Researcher: How does an antibody grip a surface where aromatic rings sit among charged and polar side chains? This site is on the Death-on-curing protein from Pseudomonadota, possibly one domain of it.

Target: MGEVTEPVWIEAELALAIHDRQLAEHGGPIGVRDAAALESALGRPRNQWAYGESDLCALAAAYAYGVARNHPFTDGNKRTAWVLARLFLALNNVQVGFAPEDAIQMVLALASGSLGEGEVARWFKARLS

Starting antibody Fv: VH: EVQLVESGGGLVQPGGSLRLSCAASEFTFSSYVMSWVRQAPGKGLEWVSVINNRGDTYYADSVKGRFTISRDNSKNTLYLQMNSLRAEDTGVYYCARVDKYNFVYWGQGTLVTVSS VL: DIQMTQSPSSLSASVGDRVTITCQASQDIGSDVNWYQQKPGKAPKLLIFDASSLQTGVPSRFSASGSGTDFTFTISSLQPEDIATYYCHQLASVEQTFGQGTRLEIK

Structure prediction before any mutation:
Amino acid sequence: MGEVTEPVWIEAELALAIHDRQLAEHGGPIGVRDAAALESALGRPRNQWAYGESDLCALAAAYAYGVARNHPFTDGNKRTAWVLARLFLALNNVQVGFAPEDAIQMVLALASGSLGEGEVARWFKARLS
Amino acid sequence: EVQLVESGGGLVQPGGSLRLSCAASEFTFSSYVMSWVRQAPGKGLEWVSVINNRGDTYYADSVKGRFTISRDNSKNTLYLQMNSLRAEDTGVYYCARVDKYNFVYWGQGTLVTVSS
Amino acid sequence: DIQMTQSPSSLSASVGDRVTITCQASQDIGSDVNWYQQKPGKAPKLLIFDASSLQTGVPSRFSASGSGTDFTFTISSLQPEDIATYYCHQLASVEQTFGQGTRLEIK
Repeated sequence: MGEVTEPVWIEAELALAIHDRQLAEHGGPIGVRDAAALESALGRPRNQWAYGESDLCALAAAYAYGVARNHPFTDGNKRTAWVLARLFLALNNVQVGFAPEDAIQMVLALASGSLGEGEVARWFKARLS
Repeated sequence: EVQLVESGGGLVQPGGSLRLSCAASEFTFSSYVMSWVRQAPGKGLEWVSVINNRGDTYYADSVKGRFTISRDNSKNTLYLQMNSLRAEDTGVYYCARVDKYNFVYWGQGTLVTVSS
Repeated sequence: DIQMTQSPSSLSASVGDRVTITCQASQDIGSDVNWYQQKPGKAPKLLIFDASSLQTGVPSRFSASGSGTDFTFTISSLQPEDIATYYCHQLASVEQTFGQGTRLEIK
């Protein structure tokens, strides 16, 4: 049995920098709407890890779902949710491949609430390179 | 059927130590997250500690530094080492199996009394 | 730390009554709430997970709803065997806190 290594986590400073970049590239009001909601969203995958989740795709989905659900920013939550999930996978040496159209549809479904956290995790798992 | 049987409770003086055990059976113990939850007499439930299937441990602030959760997968047994016990640690201690994040299976509990 | 404020702390009702218990979280926890029943002298039993999903084998008179910070647990028609203390439980953090409990008695 191989030992599972604790992932590299996304800290608040990095999440804020990512969000700032999303606003600079795409527009929208700046700022954090709810700092506790951001802390909760960033904590979600760590809590899942503590309770036995080791699948990096599941943990990435937790980042996306937490930001999309908790709306910690005034604007740009769905784009930031998507980018944080991908960044987490990249920081942990997981490569995913996708067509841009597929990614857009997933993000829209996540934002509308029609796509659940488990479905996001399976979306990533189906696209592992 | 999943079974969890706690033991090791008793009367102990403040500042003393006690080790609780939870014997698990009828499931693959090494695959599950396990937790201790306590209940003071006439009071509500309080989460104490969790140990996951990788062996990582987490504690409530009220017990951190004094209690140590551990597991022996070869004996299907969960442990709670309780040091520097205080009167407020008095209560029934339950062992629970965590299914994802849900406490589905509980033992019958073992009573710990911390009194002079 | 996420606090769960449960009310009422105790409640008397007659067989057949509709019973409602509420829980308020100190911050938005989405649907990360479970509800437990504890009968006198027994270990707790999971009734509801993920805010509204009924655990296998739990009678349909039990239900729950809510998201965010406000959560509600309901017994549609109280039965004598429902004498128990009921707890809400948040699972949005590693330290998974319980409400202080609602003791339910039959008149």

Modeller: It must cover the rings without stranding polar groups. All structures and binding outcomes here are computational predictions, plausible but not measured. Numbering is sequential along each chain; H: and L: mark the antibody's heavy and light chains, and unprefixed residues are the target's. The reference is the best design so far.

Researcher: Take H:Tyr58Lys, H:Tyr101Phe, L:Ser93Thr and L:Val94Ile. H:Tyr58 rests on Ala50, H:Tyr101 on Gln48 and Tyr51. L:Ser93 grazes Asn47, while L:Val94 touches Asn47 and Ala50 and makes backbone hydrogen bonds to Asn47 and Tyr51.

Modeller: Together they are expected to hurt. L:Ile94 leaves Ala50 and H:Phe101 adds Glu53, but such modest changes identify no culprit.

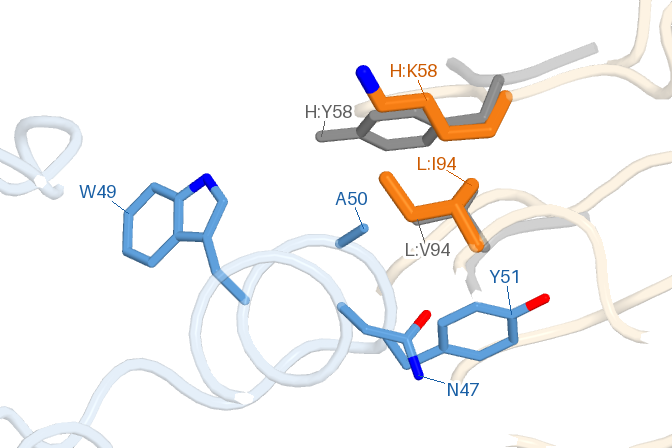
L:Val94Ile and H:Tyr58Lys near Asn47, Ala50 and Tyr51, with old side chains gray, new ones orange and target residues blue. Only one of the repeated predictions is pictured each time, with dashes for its possible hydrogen bonds; the discussion ignores those that don't recur across predictions.

Researcher: What about H:Val33Glu with H:Lys100Trp? The valine packs against Tyr51, which the lysine only brushes.

Modeller: This design underperforms badly in silico, with no reliable pose. Burying a carboxylate against Tyr51 could be costly, as could the tryptophan's bulk.

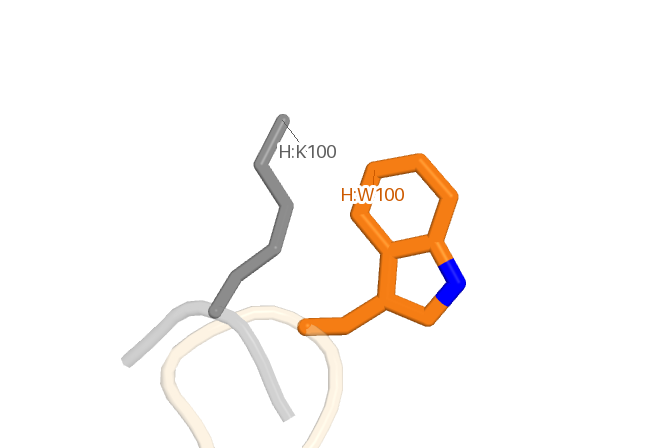
H:Lys100Trp overlaid on the reference pose, with no target residue close enough to draw.

Researcher: And H:Arg54Asp, H:Val98Leu, H:Lys100Ile and L:Gln96Met? H:Arg54 lies against Val4 and Trp49, hydrogen bonding to Ser54 and the Trp49 backbone. The others meet Tyr51, H:Lys100 only faintly.

Modeller: They are predicted to impair binding severely, and the placement becomes uncertain. Aspartate lacks arginine's reach and hydrogen-bond donors, though the changes around Tyr51 may also matter.

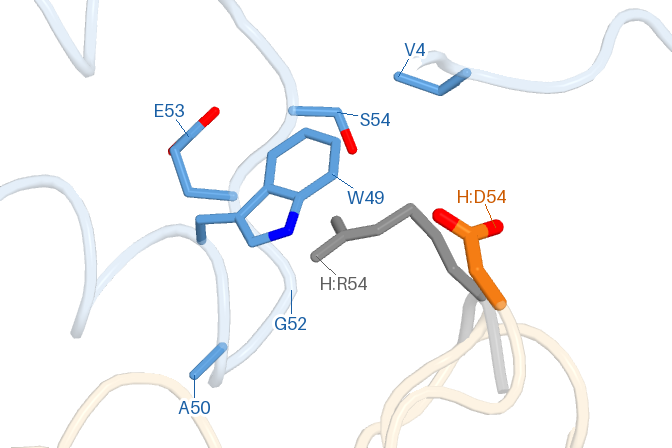
H:Arg54Asp overlaid on the reference pose, near Val4, Trp49 and Ser54.

Researcher: Suppose H:Val33Ala, at the Tyr51 contact, accompanies L:Val94Ile, beside Asn47, Ala50 and Tyr51.

Modeller: That is expected to help, and becomes the reference. The pose shifts: H:Ala33 still meets Tyr51, L:Ile94 gives up Asn47, H:Asn52 reaches Tyr51, and hydrogen bonds link H:Asn53 to the Gly52 backbone and H:Tyr101 to Arg44. Alanine may give the ring room, although neither substitution is isolated.

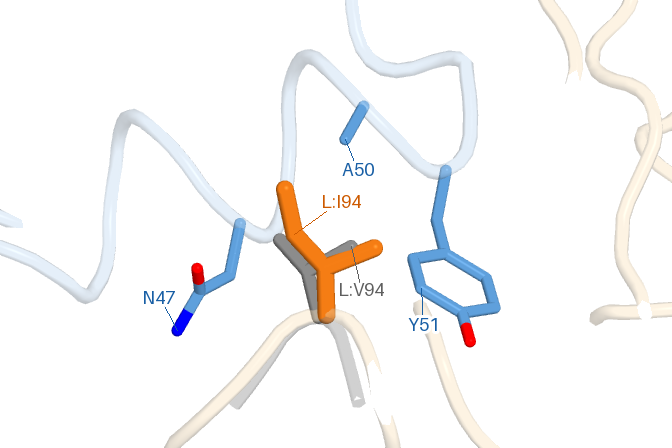
L:Val94Ile with Asn47, Ala50 and Tyr51.

Researcher: How do H:Ala33Lys and H:Tyr101Leu fare? The alanine touches Tyr51; the tyrosine now hydrogen bonds to Arg44, Gln48 and Glu117.

Modeller: The result is expected to be a much weaker binder. H:Leu101 trades those bonds for packing on Tyr51, H:Lys33 extends to Gly52, and H:Val98 loses Tyr51. Crowding and lost polar contacts are both plausible causes.

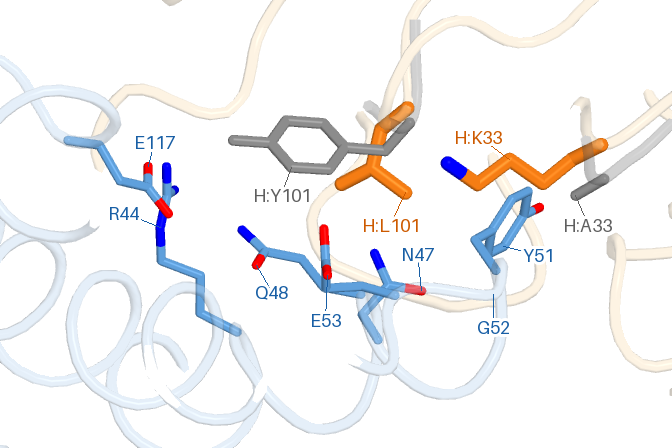
H:Tyr101Leu and H:Ala33Lys among Arg44, Gln48, Tyr51, Gly52 and Glu117.

Researcher: Consider H:Ala33Tyr, again against Tyr51, with L:Ile29Leu, where the isoleucine skims Ser40.

Modeller: The pair is expected to hurt greatly, leaving no trustworthy pose. Alongside the glutamate and lysine designs, this suggests H:33 has little space, though each carries another substitution.

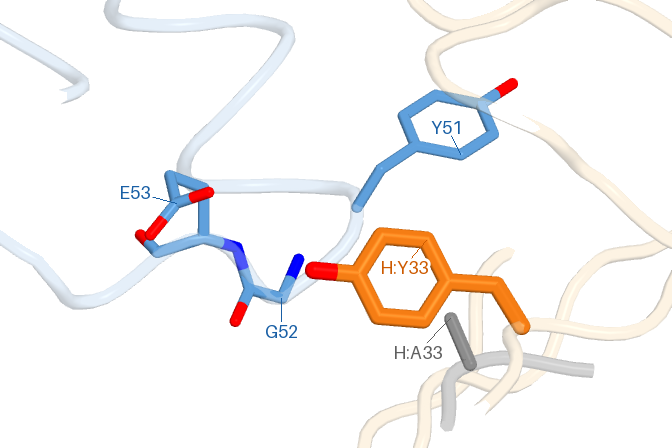
H:Ala33Tyr near Tyr51, Gly52 and Glu53.

Researcher: What if H:Tyr101Arg replaces the partner of Arg44, Gln48 and Glu117, while L:Ile94Val restores valine beside Ala50 and Tyr51?

Modeller: Predicted binding is essentially unchanged, so the reference stays. H:Arg101 lies along Asn47, Gln48 and Tyr51, and L:Val94 regains Asn47. That packing may offset repulsion from nearby Arg44.

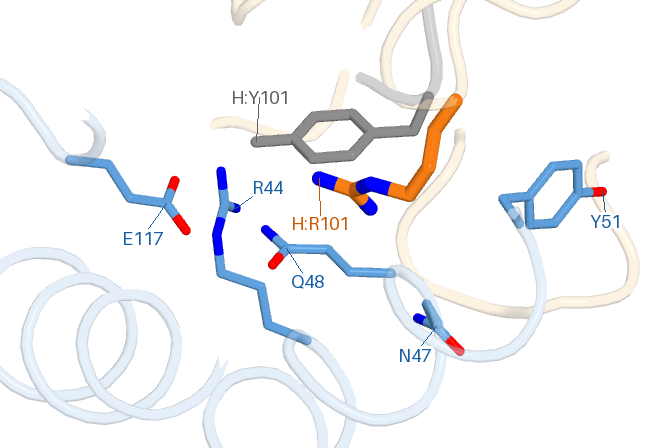
H:Tyr101Arg with Arg44, Asn47, Gln48, Tyr51 and Glu117.

Researcher: And the same H:Tyr101Arg with L:Leu91Tyr, whose leucine hardly reaches Asn47?

Modeller: It ties with the reference in silico and is not kept. The arginine sits as before, and L:Tyr91 bonds to Asn47 through its backbone, which needs no particular side chain.

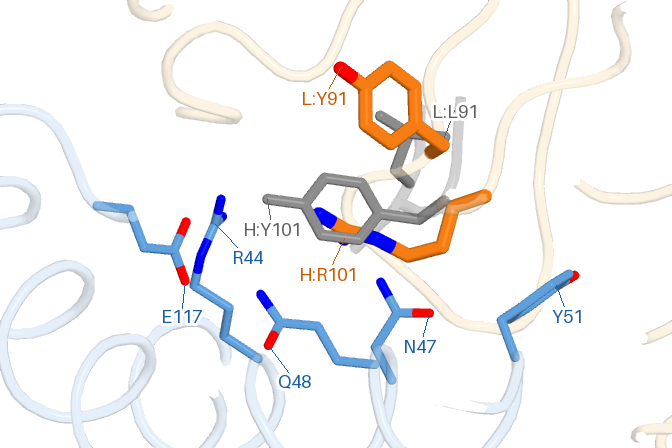
H:Tyr101Arg and L:Leu91Tyr near Arg44, Asn47, Gln48 and Tyr51.

Researcher: Now H:Asn53Lys, L:Gly30Leu, L:Ser93Thr and L:Gln96Arg. H:Asn53 bonds to the Gly52 backbone, L:Gly30 grazes Ser40 and Asn70, L:Ser93 brushes Asn47, and L:Gln96 packs against Tyr51.

Modeller: The set is predicted to improve binding and is carried forward. In a shifted pose, L:Leu30 covers Tyr65, Arg69 and Asn70, while L:Arg96 keeps Tyr51 and hydrogen bonds to Asn47. H:Lys53 and L:Thr93 make only glancing contact. The added packing and hydrogen bond are likely contributors, but cannot be separated.

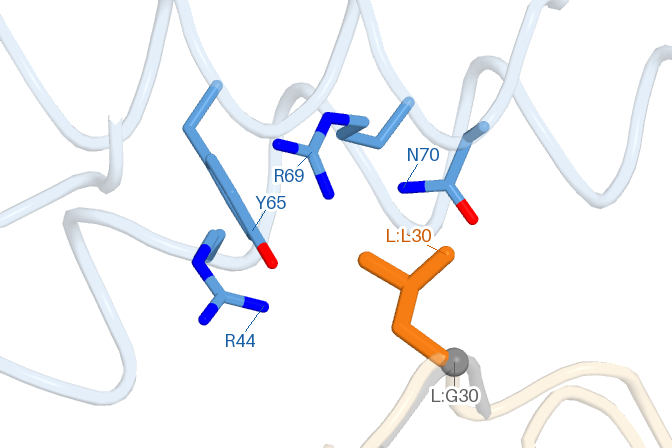
L:Gly30Leu near Tyr65, Arg69 and Asn70, with the old binder overlaid on the new pose.

Researcher: What of H:Val50Met and L:Leu91Phe? The valine touches Tyr51; the leucine's backbone now bonds to Asn47.

Modeller: No real change is expected, and the reference stands. H:Met50 adds Ala50 while H:Ala33 loses Tyr51, perhaps an even trade. L:Phe91 keeps the backbone bond.

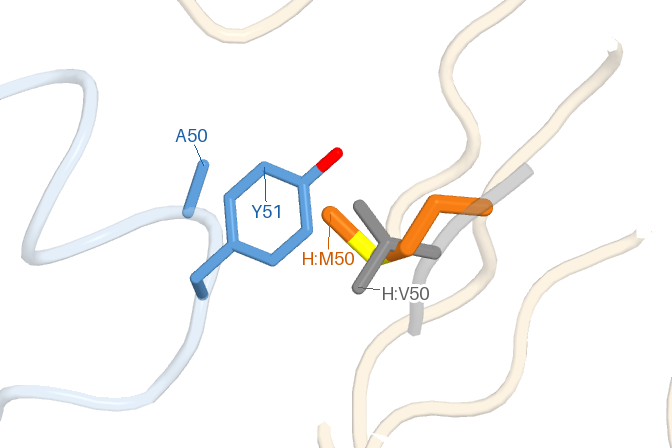
H:Val50Met with Ala50 and Tyr51.

Researcher: Take H:Asn52Tyr, H:Phe103Leu, L:Ser31Lys and L:Arg96Ser. H:Asn52 bonds to the Trp49 backbone, H:Phe103 and L:Arg96 flank Tyr51, L:Arg96 also bonds to Asn47, and L:Ser31 skims Tyr65.

Modeller: This is expected to be a far weaker binder, and no pose is convincing. Shrinking side chains around Tyr51 may loosen its pocket, and tyrosine may not fit at H:52.

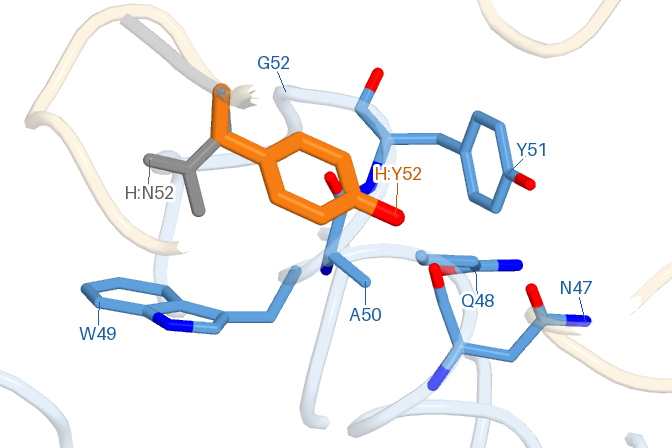
H:Asn52Tyr overlaid on the reference pose, near Trp49, Ala50 and Tyr51.

Researcher: How about H:Asn52Ala, H:Lys53Tyr, H:Tyr58Ile and H:Tyr101Thr? Respectively, the originals bond to Trp49, graze Gly52 and Ser54, rest on Ala50, and touch Gln48 while bonding to Glu53.

Modeller: They underperform by a wide margin in silico. H:Tyr53 gains Val4 and H:Thr101 meets Tyr51, but H:Ala52 and H:Ile58 scarcely reach Ala50. The hydrogen bonds to Trp49 and Glu53 disappear, probably outweighing the new packing.

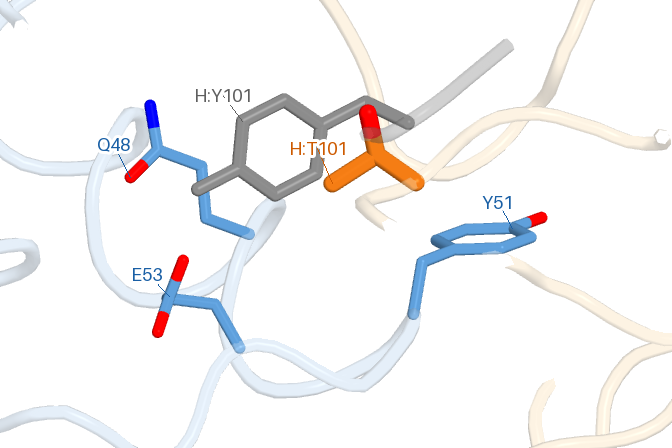
H:Tyr101Thr with Gln48, Tyr51 and Glu53.

Researcher: And H:Tyr101Trp with L:Ile94Asn? The tyrosine bonds to Glu53; the isoleucine packs against Asn47, Ala50 and Tyr51.

Modeller: Binding is predicted to be impaired. H:Trp101 touches Gln48, Tyr51 and Glu53 without that bond, and L:Asn94 makes only backbone bonds. The missing hydroxyl or the lost nonpolar packing could be responsible.

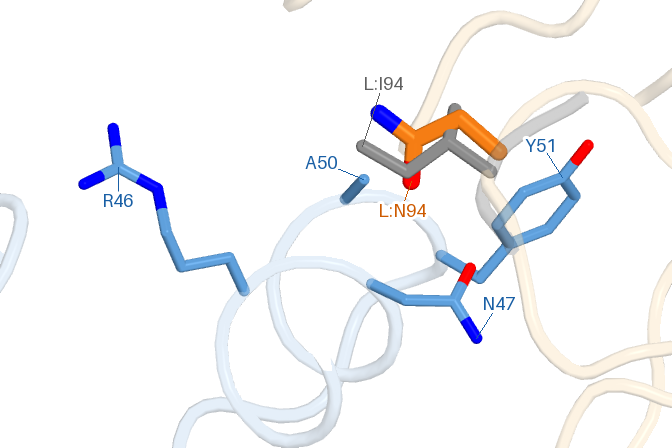
L:Ile94Asn with Asn47, Ala50 and Tyr51.

Researcher: What about L:Ser52Thr and L:Leu91Lys? The serine has no consistent target contact; the leucine's backbone bonds to Asn47.

Modeller: This design outperforms the reference in silico and replaces it. Both positions keep their roles, and H:Asn52 gains packing on Ala50. The contacts do not really explain the gain.

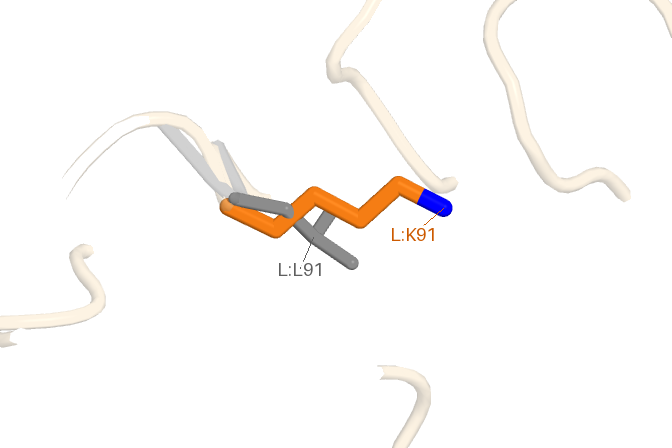
L:Leu91Lys, with no target residue close enough to draw.

Researcher: Which design is best overall?

Modeller: That last one, expected to be a much stronger binder than the start, with a confidently modelled interface. It carries H:Val33Ala, H:Asn53Lys, L:Gly30Leu, L:Ser52Thr, L:Leu91Lys, L:Ser93Thr, L:Val94Ile and L:Gln96Arg.

Final sequence: VH: EVQLVESGGGLVQPGGSLRLSCAASEFTFSSYAMSWVRQAPGKGLEWVSVINKRGDTYYADSVKGRFTISRDNSKNTLYLQMNSLRAEDTGVYYCARVDKYNFVYWGQGTLVTVSS VL: DIQMTQSPSSLSASVGDRVTITCQASQDILSDVNWYQQKPGKAPKLLIFDATSLQTGVPSRFSASGSGTDFTFTISSLQPEDIATYYCHQKATIERTFGQGTRLEIK

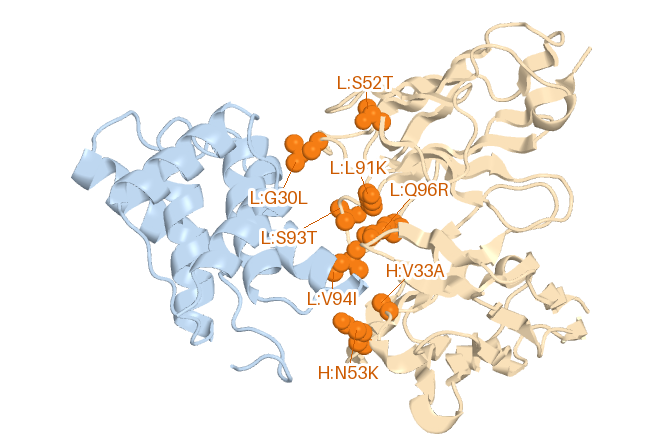
The final complex, with the target pale blue, the binder pale orange and side chains that differ from the start as orange spheres.

Researcher: So what does this target want?

Modeller: The predictions favor enclosing Tyr51 with a small H:33, nonpolar H:50, H:98, H:103 and L:94, and a hydrogen bond from H:Trp47. Around that pocket they favor polar partners: H:Asn52 and H:Arg54 by Trp49, H:Tyr101 by Gln48 and Glu53, L:Asp32 in a salt bridge with Arg44, and L:Arg96 plus the L:91 and L:92 backbones at Asn47. H:Tyr58 covers Ala50, and leucine at L:30 extends the interface to Tyr65, Arg69 and Asn70. L:91 accepts varied side chains, and H:101 tolerates arginine.

They disfavor large or charged residues at H:33, nonpolar or short replacements at H:101, and giving up the hydrogen bonds of H:52, H:54 or L:96. Since the substitutions come in groups, each single-position preference remains an inference.